Biochemist: The target is a bacterial L-ectoine synthase: MSVDRIAWSRVEDVPTIELKPGIEYSHRLITQEGQGSSFSFHITSIAAGFEHEARGDGEHESVLYCLHGGSTQTLPDGTVHEFRPGDAVYLPREHEYHHAVGPAGLVMAVSCTPSR

The starting binder is an antibody Fv: VH: EVQLVESGGGLVQPGGSLRLSCAASGFSFVIRSMNWVRQAPGKGLEWVGEIKAQVKSYTTHYAESVKGRFTISRDDSKNSLYLQMNSLKTEDTAVYYCARYIMFVSYFMGTEFGLDPWGQGTTVTVSS VL: DIVMTQTPLSLSVTPGQPASISCKSSQSLVNQFGLTMLNWVLQKPGQSPQRLIYEASKRSSGVPDRFSGSGSGTDFTLKISRVEAEDVGVYYCMQLLGPPTFGQGTKLEIK

Structure prediction before any mutation:
């Protein structure tokens, strides 16, 4: 199923996936199934004001990159980070943080390996 | 293993004071809102109050039945939750549980929320 | 406060038979994000409460599929398709839209 060729994907050409209706949406641009990639690349949107505990699944490591809006991330040791347009976050396979999405919502790119 | 263990219950006279503790382990305590819930003998569950995480400035909220008499606090460096109970009444006789509030969102697990876990409880008896 | 009303308050069931518990809230439990903030909690004899169902219909990990939750808005139901001896205990509905409040509890016993 894999493809060992350069592949292009446009966000307007992939379906919107409702990960949680009204809260979280994803556009899956690069995937194992679509391109045979060893990592994936998604555009993810999260509703303004939503707060939750994010945690890893033990299998995937990820990079998040904020495109629009922002959020606040609080680590287990109490350290607080703002996630603003242009910021990148590395998430190891095992992680946990409190995530508070700001009033403008959050749009971010997400890359993870192994691909989803 | 995620675990909550309450302690500090006992017998106390009306008008007295008592301090309960809840020791947490197996999860990131500092980022969690914590709750106290009680159960009078032979009765149902009654929420007592909550304390928010550090990111919410440790804001507290209380049931009307205990407001002004009970104070919830926490020490994140000790992974511990506390309930200071003052001006105790016979109506405060109950098993007191601590419980963790969760709102998990993950790519594979979806959204999961509620009070989970609950501790084993500690008994407070307010009697002459 | 949001009032939660359970019926029946006591239920005696022959093993293998179904059971149904109703819970009604004084207002809609749907939050600003469209989540139904209703959980079911089970307290087995001599044990601490444990979460059984979240978001009205989703089973917590380890909960057998004979348990099912349904409903929306203000009217909710917990069903056990075939009651087993281990299901004995007190069942509470609980709302998390505001400061948590519980139904009165439904005691499930085996005949």
């Amino acid at each position: 199923m894999s493809v060992d060729r350069i592949a292009w994907s446009r966000v307007e050409d992939v379906p919107t996936i409702e990960l949680k209706p009204g809260i979280e949406y994803s556009h899956r641009l690069i995937t194992q199934e679509g391109q045979g990639s060893s990592f994936s690349f998604h555009i993810t949107s999260i509703a303004a004001g939503f707060e939750h505990e994010a945690r890893g699944d033990g299998e995937h490591e990820s990079v998040l990159y904020c495109l629009h809006g922002g959020s606040t991330q609080t680590l287990p040791d109490g350290t607080v980070h703002e996630f603003r347009p242009g910021d990148a976050v590395y998430l190891p396979r095992e992680h946990e943080y409190h995530h508070a999405v700001g009033p403008a919502g959050l749009v971010m790119a997400v890359s993870c390996t192994p691909s989803r | 293993e995620v675990q909550l263990v309450e302690s500090g219950g006992g017998l106390v006279q009306p008008g007295g004071s008592l301090r309960l503790s809840c020791a947490a382990s197996g999860f990131s305590f500092v980022i969690r809102s914590m709750n106290w819930v009680r159960q009078a003998p032979g009765k149902g569950l009654e929420w007592v109050g909550e304390i928010k995480a550090q990111v919410k400035s440790y804001t507290t909220h209380y049931a009307e039945s205990v407001k002004g008499r009970f104070t919830i606090s926490r020490d994140d460096s000790k992974n511990s939750l506390y309930l200071q109970m003052n001006s105790l009444k016979t109506e405060d006789t109950a098993v007191y549980y601590c419980a963790r509030y969760i709102m998990f969102v993950s790519y594979f697990m979806g959204t999961e929320f509620g009070l989970d876990p609950w501790g084993q409880g500690t008994t407070v008896t307010v009697s002459s | 406060d949001i009032v939660m009303t359970q019926t029946p308050l006591s239920l005696s069931v022959t093993p293998g038979q179904p059971a149904s518990i109703s819970c009604k809230s004084s207002q809609s439990l749907v939050n600003q994000f469209g989540l139904t903030m209703l959980n079911w909690v089970l307290q087995k004899p001599g044990q601490s409460p444990q979460r059984l169902i979240y978001e009205a219909s989703k089973r917590s990990s380890g909960v057998p599929d004979r348990f099912s939750g349904s409903g929306s808005g203000t009217d909710f139901t917990l069903k056990i398709s075939r009651v087993e001896a281990e299901d004995v205990g007190v069942y509470y509905c609980m709302q998390l839209l505001g400061p948590p409040t519980f139904g009165q509890g439904t005691k499930l016993e085996i005949k």

Where do they meet?

Structural biologist: Mostly along the target's strands, including Phe50 to Arg55, and at loop residues such as Pro76 and Arg116. Antibody residues carry H: or L: for heavy or light chain, target residues have no prefix, and each chain is numbered sequentially. All structures and binding effects here are computed, not measured.

Biochemist: Call the best design so far the template. H:Phe104 rests against Glu53 and Arg55, while H:Ser106 grazes Arg55. How would a mutant differing only by H:F104D/H:S106D compare?

Structural biologist: Its predicted affinity is higher, so it becomes the template. H:Asp104 forms a salt bridge with Arg55, and H:Asp106 with Arg116. These pairings probably outweigh repulsion from nearby Glu53 and Asp57, though neither substitution is tested alone.

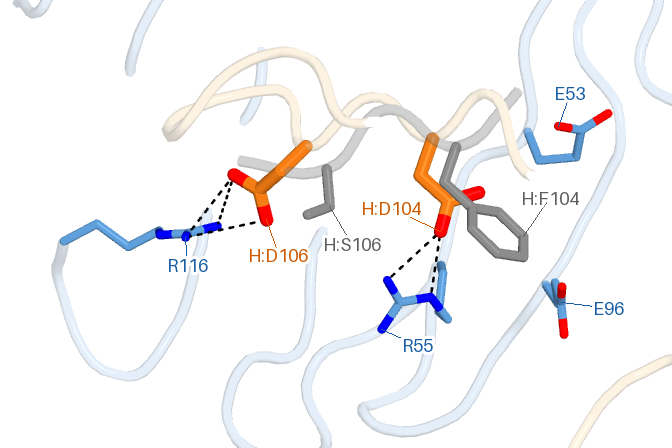
H:F104D/H:S106D, with old side chains gray, new ones orange, and target residues Glu53, Arg55, Glu96 and Arg116 blue. These views use one predicted model apiece and draw its polar contacts as dashes; the text counts only contacts that most of the models share.

Biochemist: H:Ser28 touches Pro76 and Glu96, its backbone hydrogen-bonding to the latter, and H:Asp104 pairs with Arg55. What does H:S28H/H:D104W do to affinity?

Structural biologist: Predicted affinity falls sharply. The histidine keeps the packing but loses the hydrogen bond. The tryptophan lies against Glu53 and Arg55 and bonds to Glu96, but cannot form the salt bridge. Either loss could be responsible.

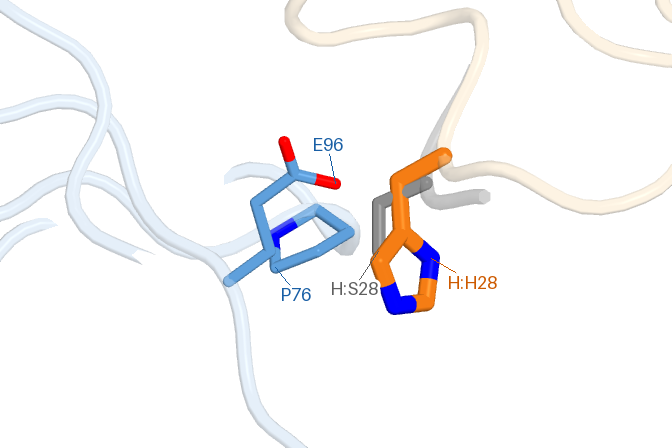
H:S28H beside Pro76 and Glu96.

Biochemist: H:Val30 leans on Pro76. Does H:V30S help, hurt or do neither?

Structural biologist: It is predicted to help, and is carried forward. The serine hydrogen-bonds to the backbone of Pro76, suggesting that a small polar group suits this loop better than a hydrophobic one.

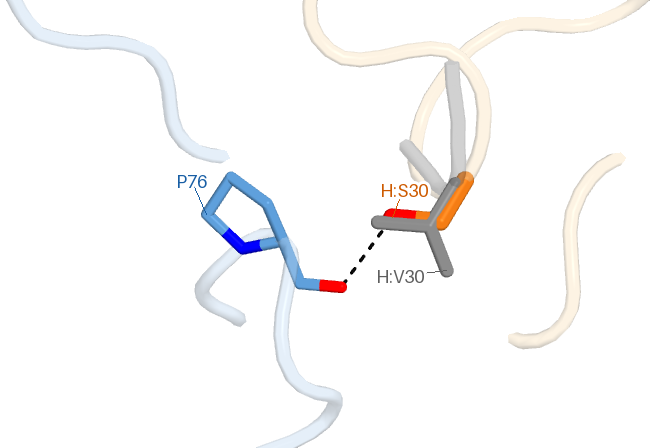
H:V30S beside Pro76.

Biochemist: H:Phe108 contacts Arg28, His42 and Arg116. Its backbone bonds to Arg28, as that of L:Gly34 does to Lys20. Is H:F108W/L:G34D an improvement?

Structural biologist: Yes, a predicted improvement, and both substitutions join the template. The backbone bonds persist, and the tryptophan adds Thr31 to the existing contacts. Its larger ring may fill the site better, but this pair alone cannot assign credit.

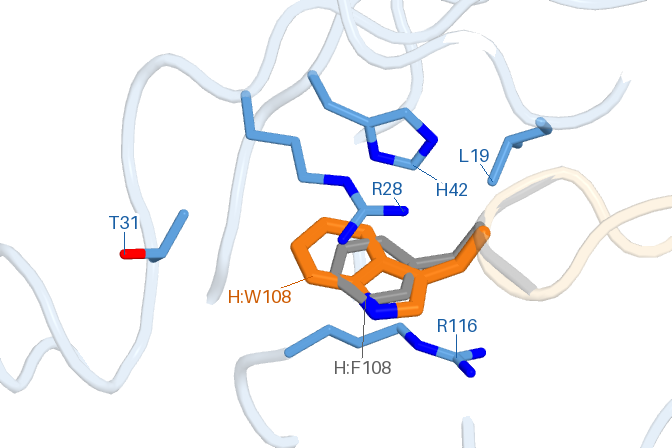
H:F108W among Arg28, Thr31, His42 and Arg116.

Biochemist: H:Ser30 now bonds to the Pro76 backbone. Does H:S30W push affinity up or down?

Structural biologist: Far down, in the prediction. The tryptophan spreads over Thr74, Leu75 and Pro76, but the hydrogen bond disappears and neighbouring H:Ile31 changes partners. As with valine, packing seems a poor substitute for that bond.

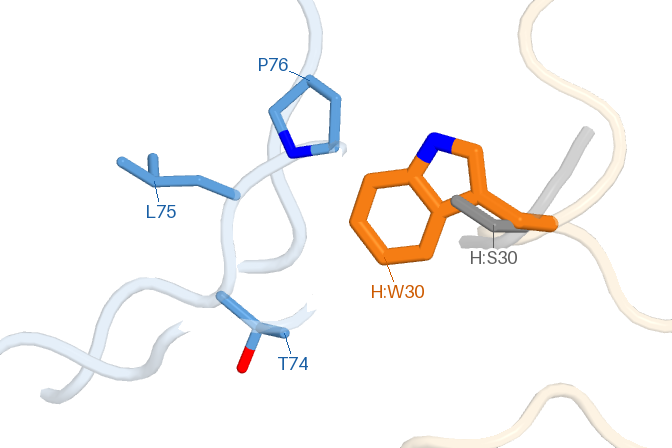
H:S30W near Thr74, Leu75 and Pro76.

Biochemist: H:Trp108 sits against Arg28, Thr31, His42 and Arg116. Were the binder to carry H:W108Q, how would it fare?

Structural biologist: It is expected to fare much worse than the template. Glutamine keeps the backbone bond but stops packing against Arg28 and Thr31, while H:Tyr107 loses its backbone bonds to His42 and Thr44. The large ring may also steady its neighbour.

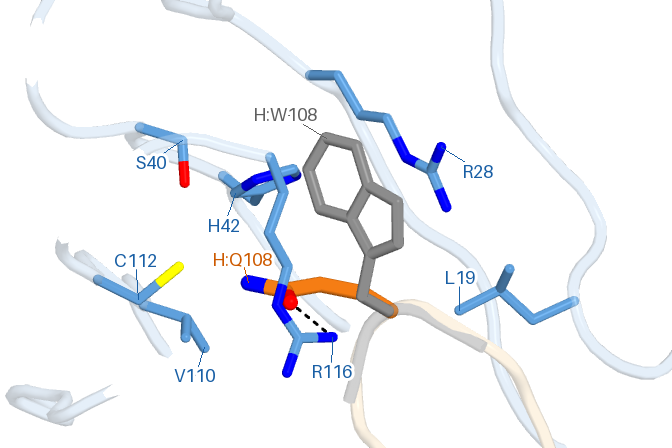
H:W108Q among Arg28, His42 and Arg116.

Biochemist: H:Ile102 has no consistent target contact. Imagine changing it along with that same tryptophan, in H:I102W/H:W108G. How does affinity compare?

Structural biologist: Computed affinity is far lower. H:Trp102 reaches Arg55, but H:Gly108 offers only backbone bonds to Glu24 and Arg28, and H:Tyr107 again loses its backbone bonds. The missing ring is a plausible cause, though H:Trp102 may contribute.

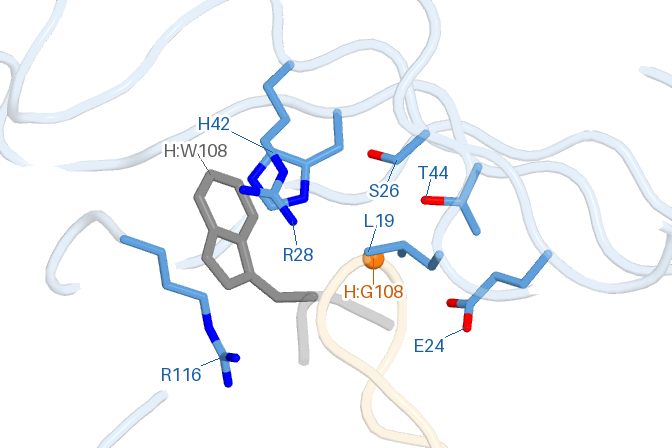
H:W108G among Glu24, Arg28, His42 and Arg116.

Biochemist: H:Arg32 forms salt bridges with Glu53 and Glu96. H:Tyr107 nestles among Thr44, Ile46, His52, Ala54, Leu64 and Met108, hydrogen-bonding to Tyr97 and His99. What follows from H:R32Y/H:Y107L?

Structural biologist: Predicted affinity falls. H:Tyr32 touches both glutamates and hydrogen-bonds to Glu96, but lacks the charge. H:Leu107 contacts just Met108 and Val110, without the tyrosine's hydrogen bonds. Both positions plausibly lose something useful.

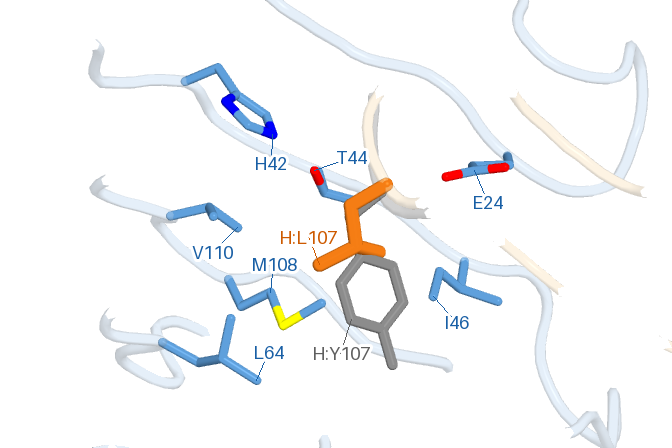
H:Y107L among Thr44, Ile46, Leu64, Met108 and Val110.

Biochemist: H:Lys56 pairs with Glu51, and H:Trp108 still reaches Thr31. How do you rate H:K56N/H:W108F?

Structural biologist: It hurts predicted binding badly. Asparagine replaces the salt bridge with a hydrogen bond, and phenylalanine falls short of Thr31. Weaker charge attraction and reduced packing may add up.

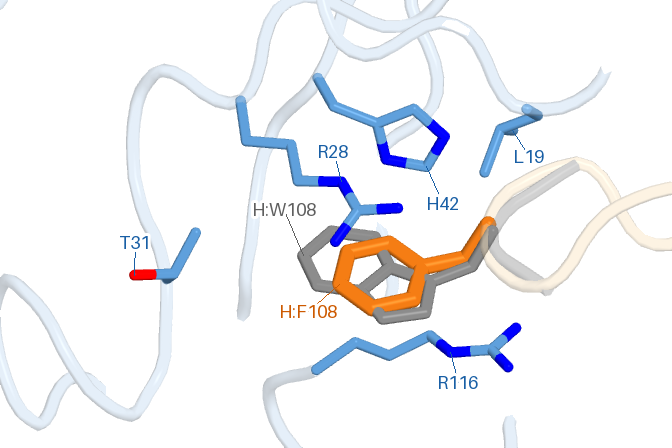
H:W108F among Arg28, Thr31, His42 and Arg116.

Biochemist: H:Asp106 pairs with Arg116 but lies near the like-charged Asp57. Which way does H:D106G move affinity?

Structural biologist: Steeply down, as modelled. Glycine merely brushes Leu19 and Glu24. The salt bridge appears to be worth more than relief from repulsion, and glycine may also loosen the loop.

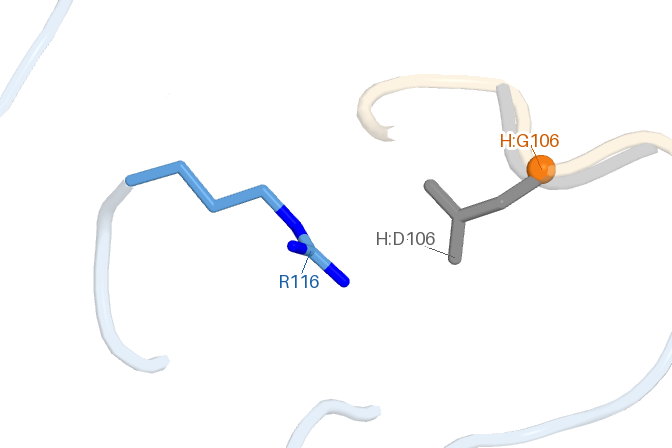
H:D106G beside Arg116.

Biochemist: Return to H:Trp108, against Arg28, Thr31, His42 and Arg116. Is H:W108F alone an improvement?

Structural biologist: No, a predicted step backward. Phenylalanine retains those contacts except Thr31, which supports a benefit from the larger ring. The drop is smaller than with H:K56N included, suggesting that the lysine matters too.

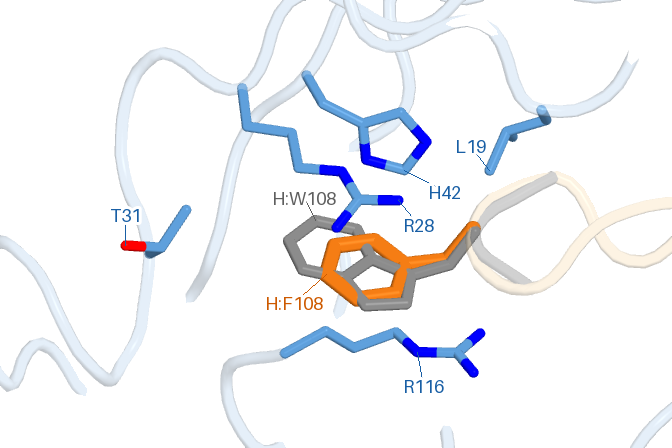
H:W108F with Leu19, Arg28, Thr31, His42 and Arg116.

Biochemist: H:Thr111 skims Lys20 and Glu24, and the L:Asp34 backbone bonds to Lys20. How would H:T111L/L:D34G fare?

Structural biologist: Far better, by prediction, and it becomes the template. The leucine settles against Lys20 and Ile23, the restored glycine hardly meets Lys20, and H:Glu112 regains a salt bridge with Arg55. Leucine probably suits Ile23 and the lysine's hydrocarbon stem, although its effect is not isolated.

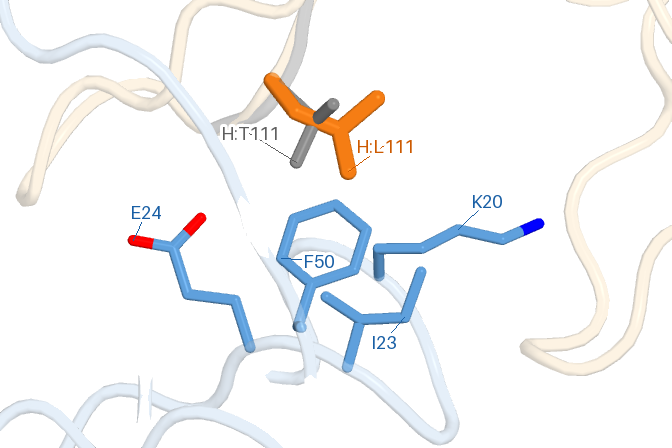
H:T111L near Lys20, Ile23, Glu24 and Phe50.

Biochemist: H:Phe27 has only glancing contact with Glu96. How would a mutant with just H:F27R compare?

Structural biologist: Predicted affinity is comparable, so the template stays. The arginine reaches Glu94, but H:Ser28 loses packing and H:Arg32 loses its Glu96 salt bridge. Gains and losses may cancel.

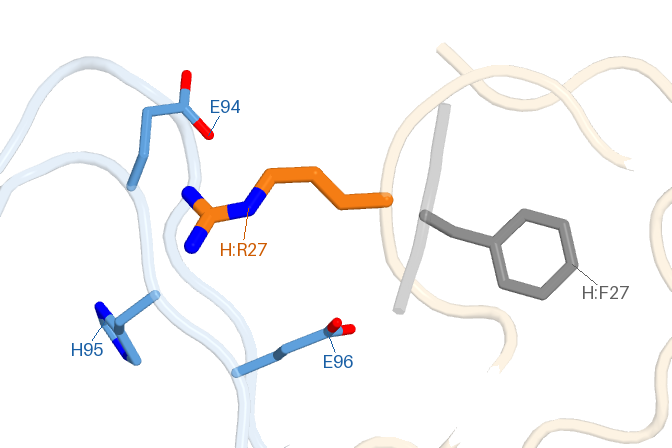
H:F27R near Glu94, His95 and Glu96.

Biochemist: H:Met109 lightly touches Leu19 and Arg116, while L:Phe33 covers Ile23, Gly49 and Phe50. What is the effect of H:M109G/L:F33M?

Structural biologist: Predicted affinity falls. L:Met33 keeps Ile23 and Phe50 but loses Gly49, and H:Gly109 only grazes Leu19. Lost aromatic packing or a floppier loop could be responsible; these modest contact changes do not settle it.

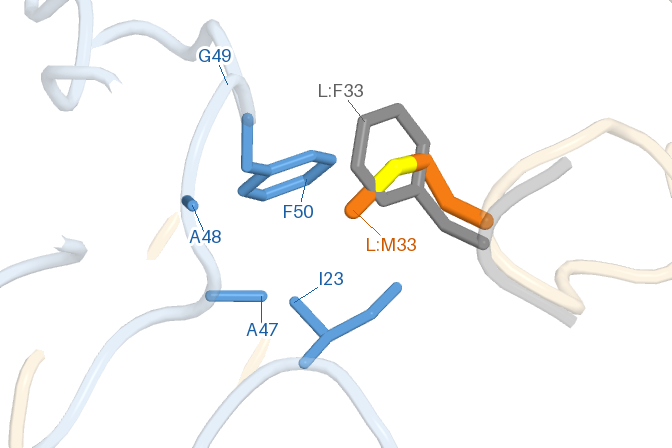
L:F33M near Ile23, Gly49 and Phe50.

Biochemist: Which design is best overall?

Structural biologist: The one carrying H:V30S/H:F104D/H:S106D/H:F108W/H:T111L, with L:Gly34 as at the start. It is predicted to bind far better than the starting antibody, through a confidently modelled interface.

Its sequence is: VH: EVQLVESGGGLVQPGGSLRLSCAASGFSFSIRSMNWVRQAPGKGLEWVGEIKAQVKSYTTHYAESVKGRFTISRDDSKNSLYLQMNSLKTEDTAVYYCARYIMDVDYWMGLEFGLDPWGQGTTVTVSS VL: DIVMTQTPLSLSVTPGQPASISCKSSQSLVNQFGLTMLNWVLQKPGQSPQRLIYEASKRSSGVPDRFSGSGSGTDFTLKISRVEAEDVGVYYCMQLLGPPTFGQGTKLEIK

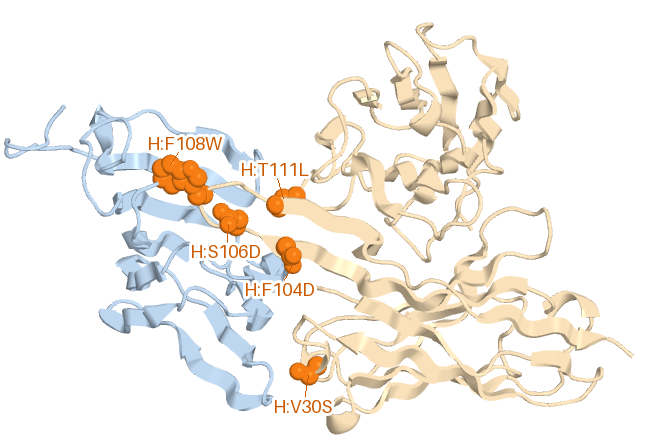
The final complex, with the target pale blue, the binder pale orange and side chains that differ from the start as orange spheres.

Biochemist: So what does this target want from a binder?

Structural biologist: The predictions favor an interface centred on CDR-H3. H:Met103 and H:Val105 pair backbone to backbone with Glu53, while acidic H:Asp104, H:Glu112 and H:Asp106 meet Arg55 and Arg116. H:Tyr107 combines packing with hydrogen bonds, H:Trp108 supplies a broad ring, and hydrophobic H:Leu111 and L:Phe33 cover the Ile23 patch. Around them, small polar H:Ser30 suits the Pro76 backbone, and positive H:Arg32 and H:Lys56 face glutamates.

Single substitutions give the firmest support to H:Ser30, H:Asp106 and H:Trp108; the rest depends on paired substitutions or contacts alone. The predictions disfavor hydrophobic bulk at H:30, a smaller side chain at H:108, and removing the charges that pair with the target.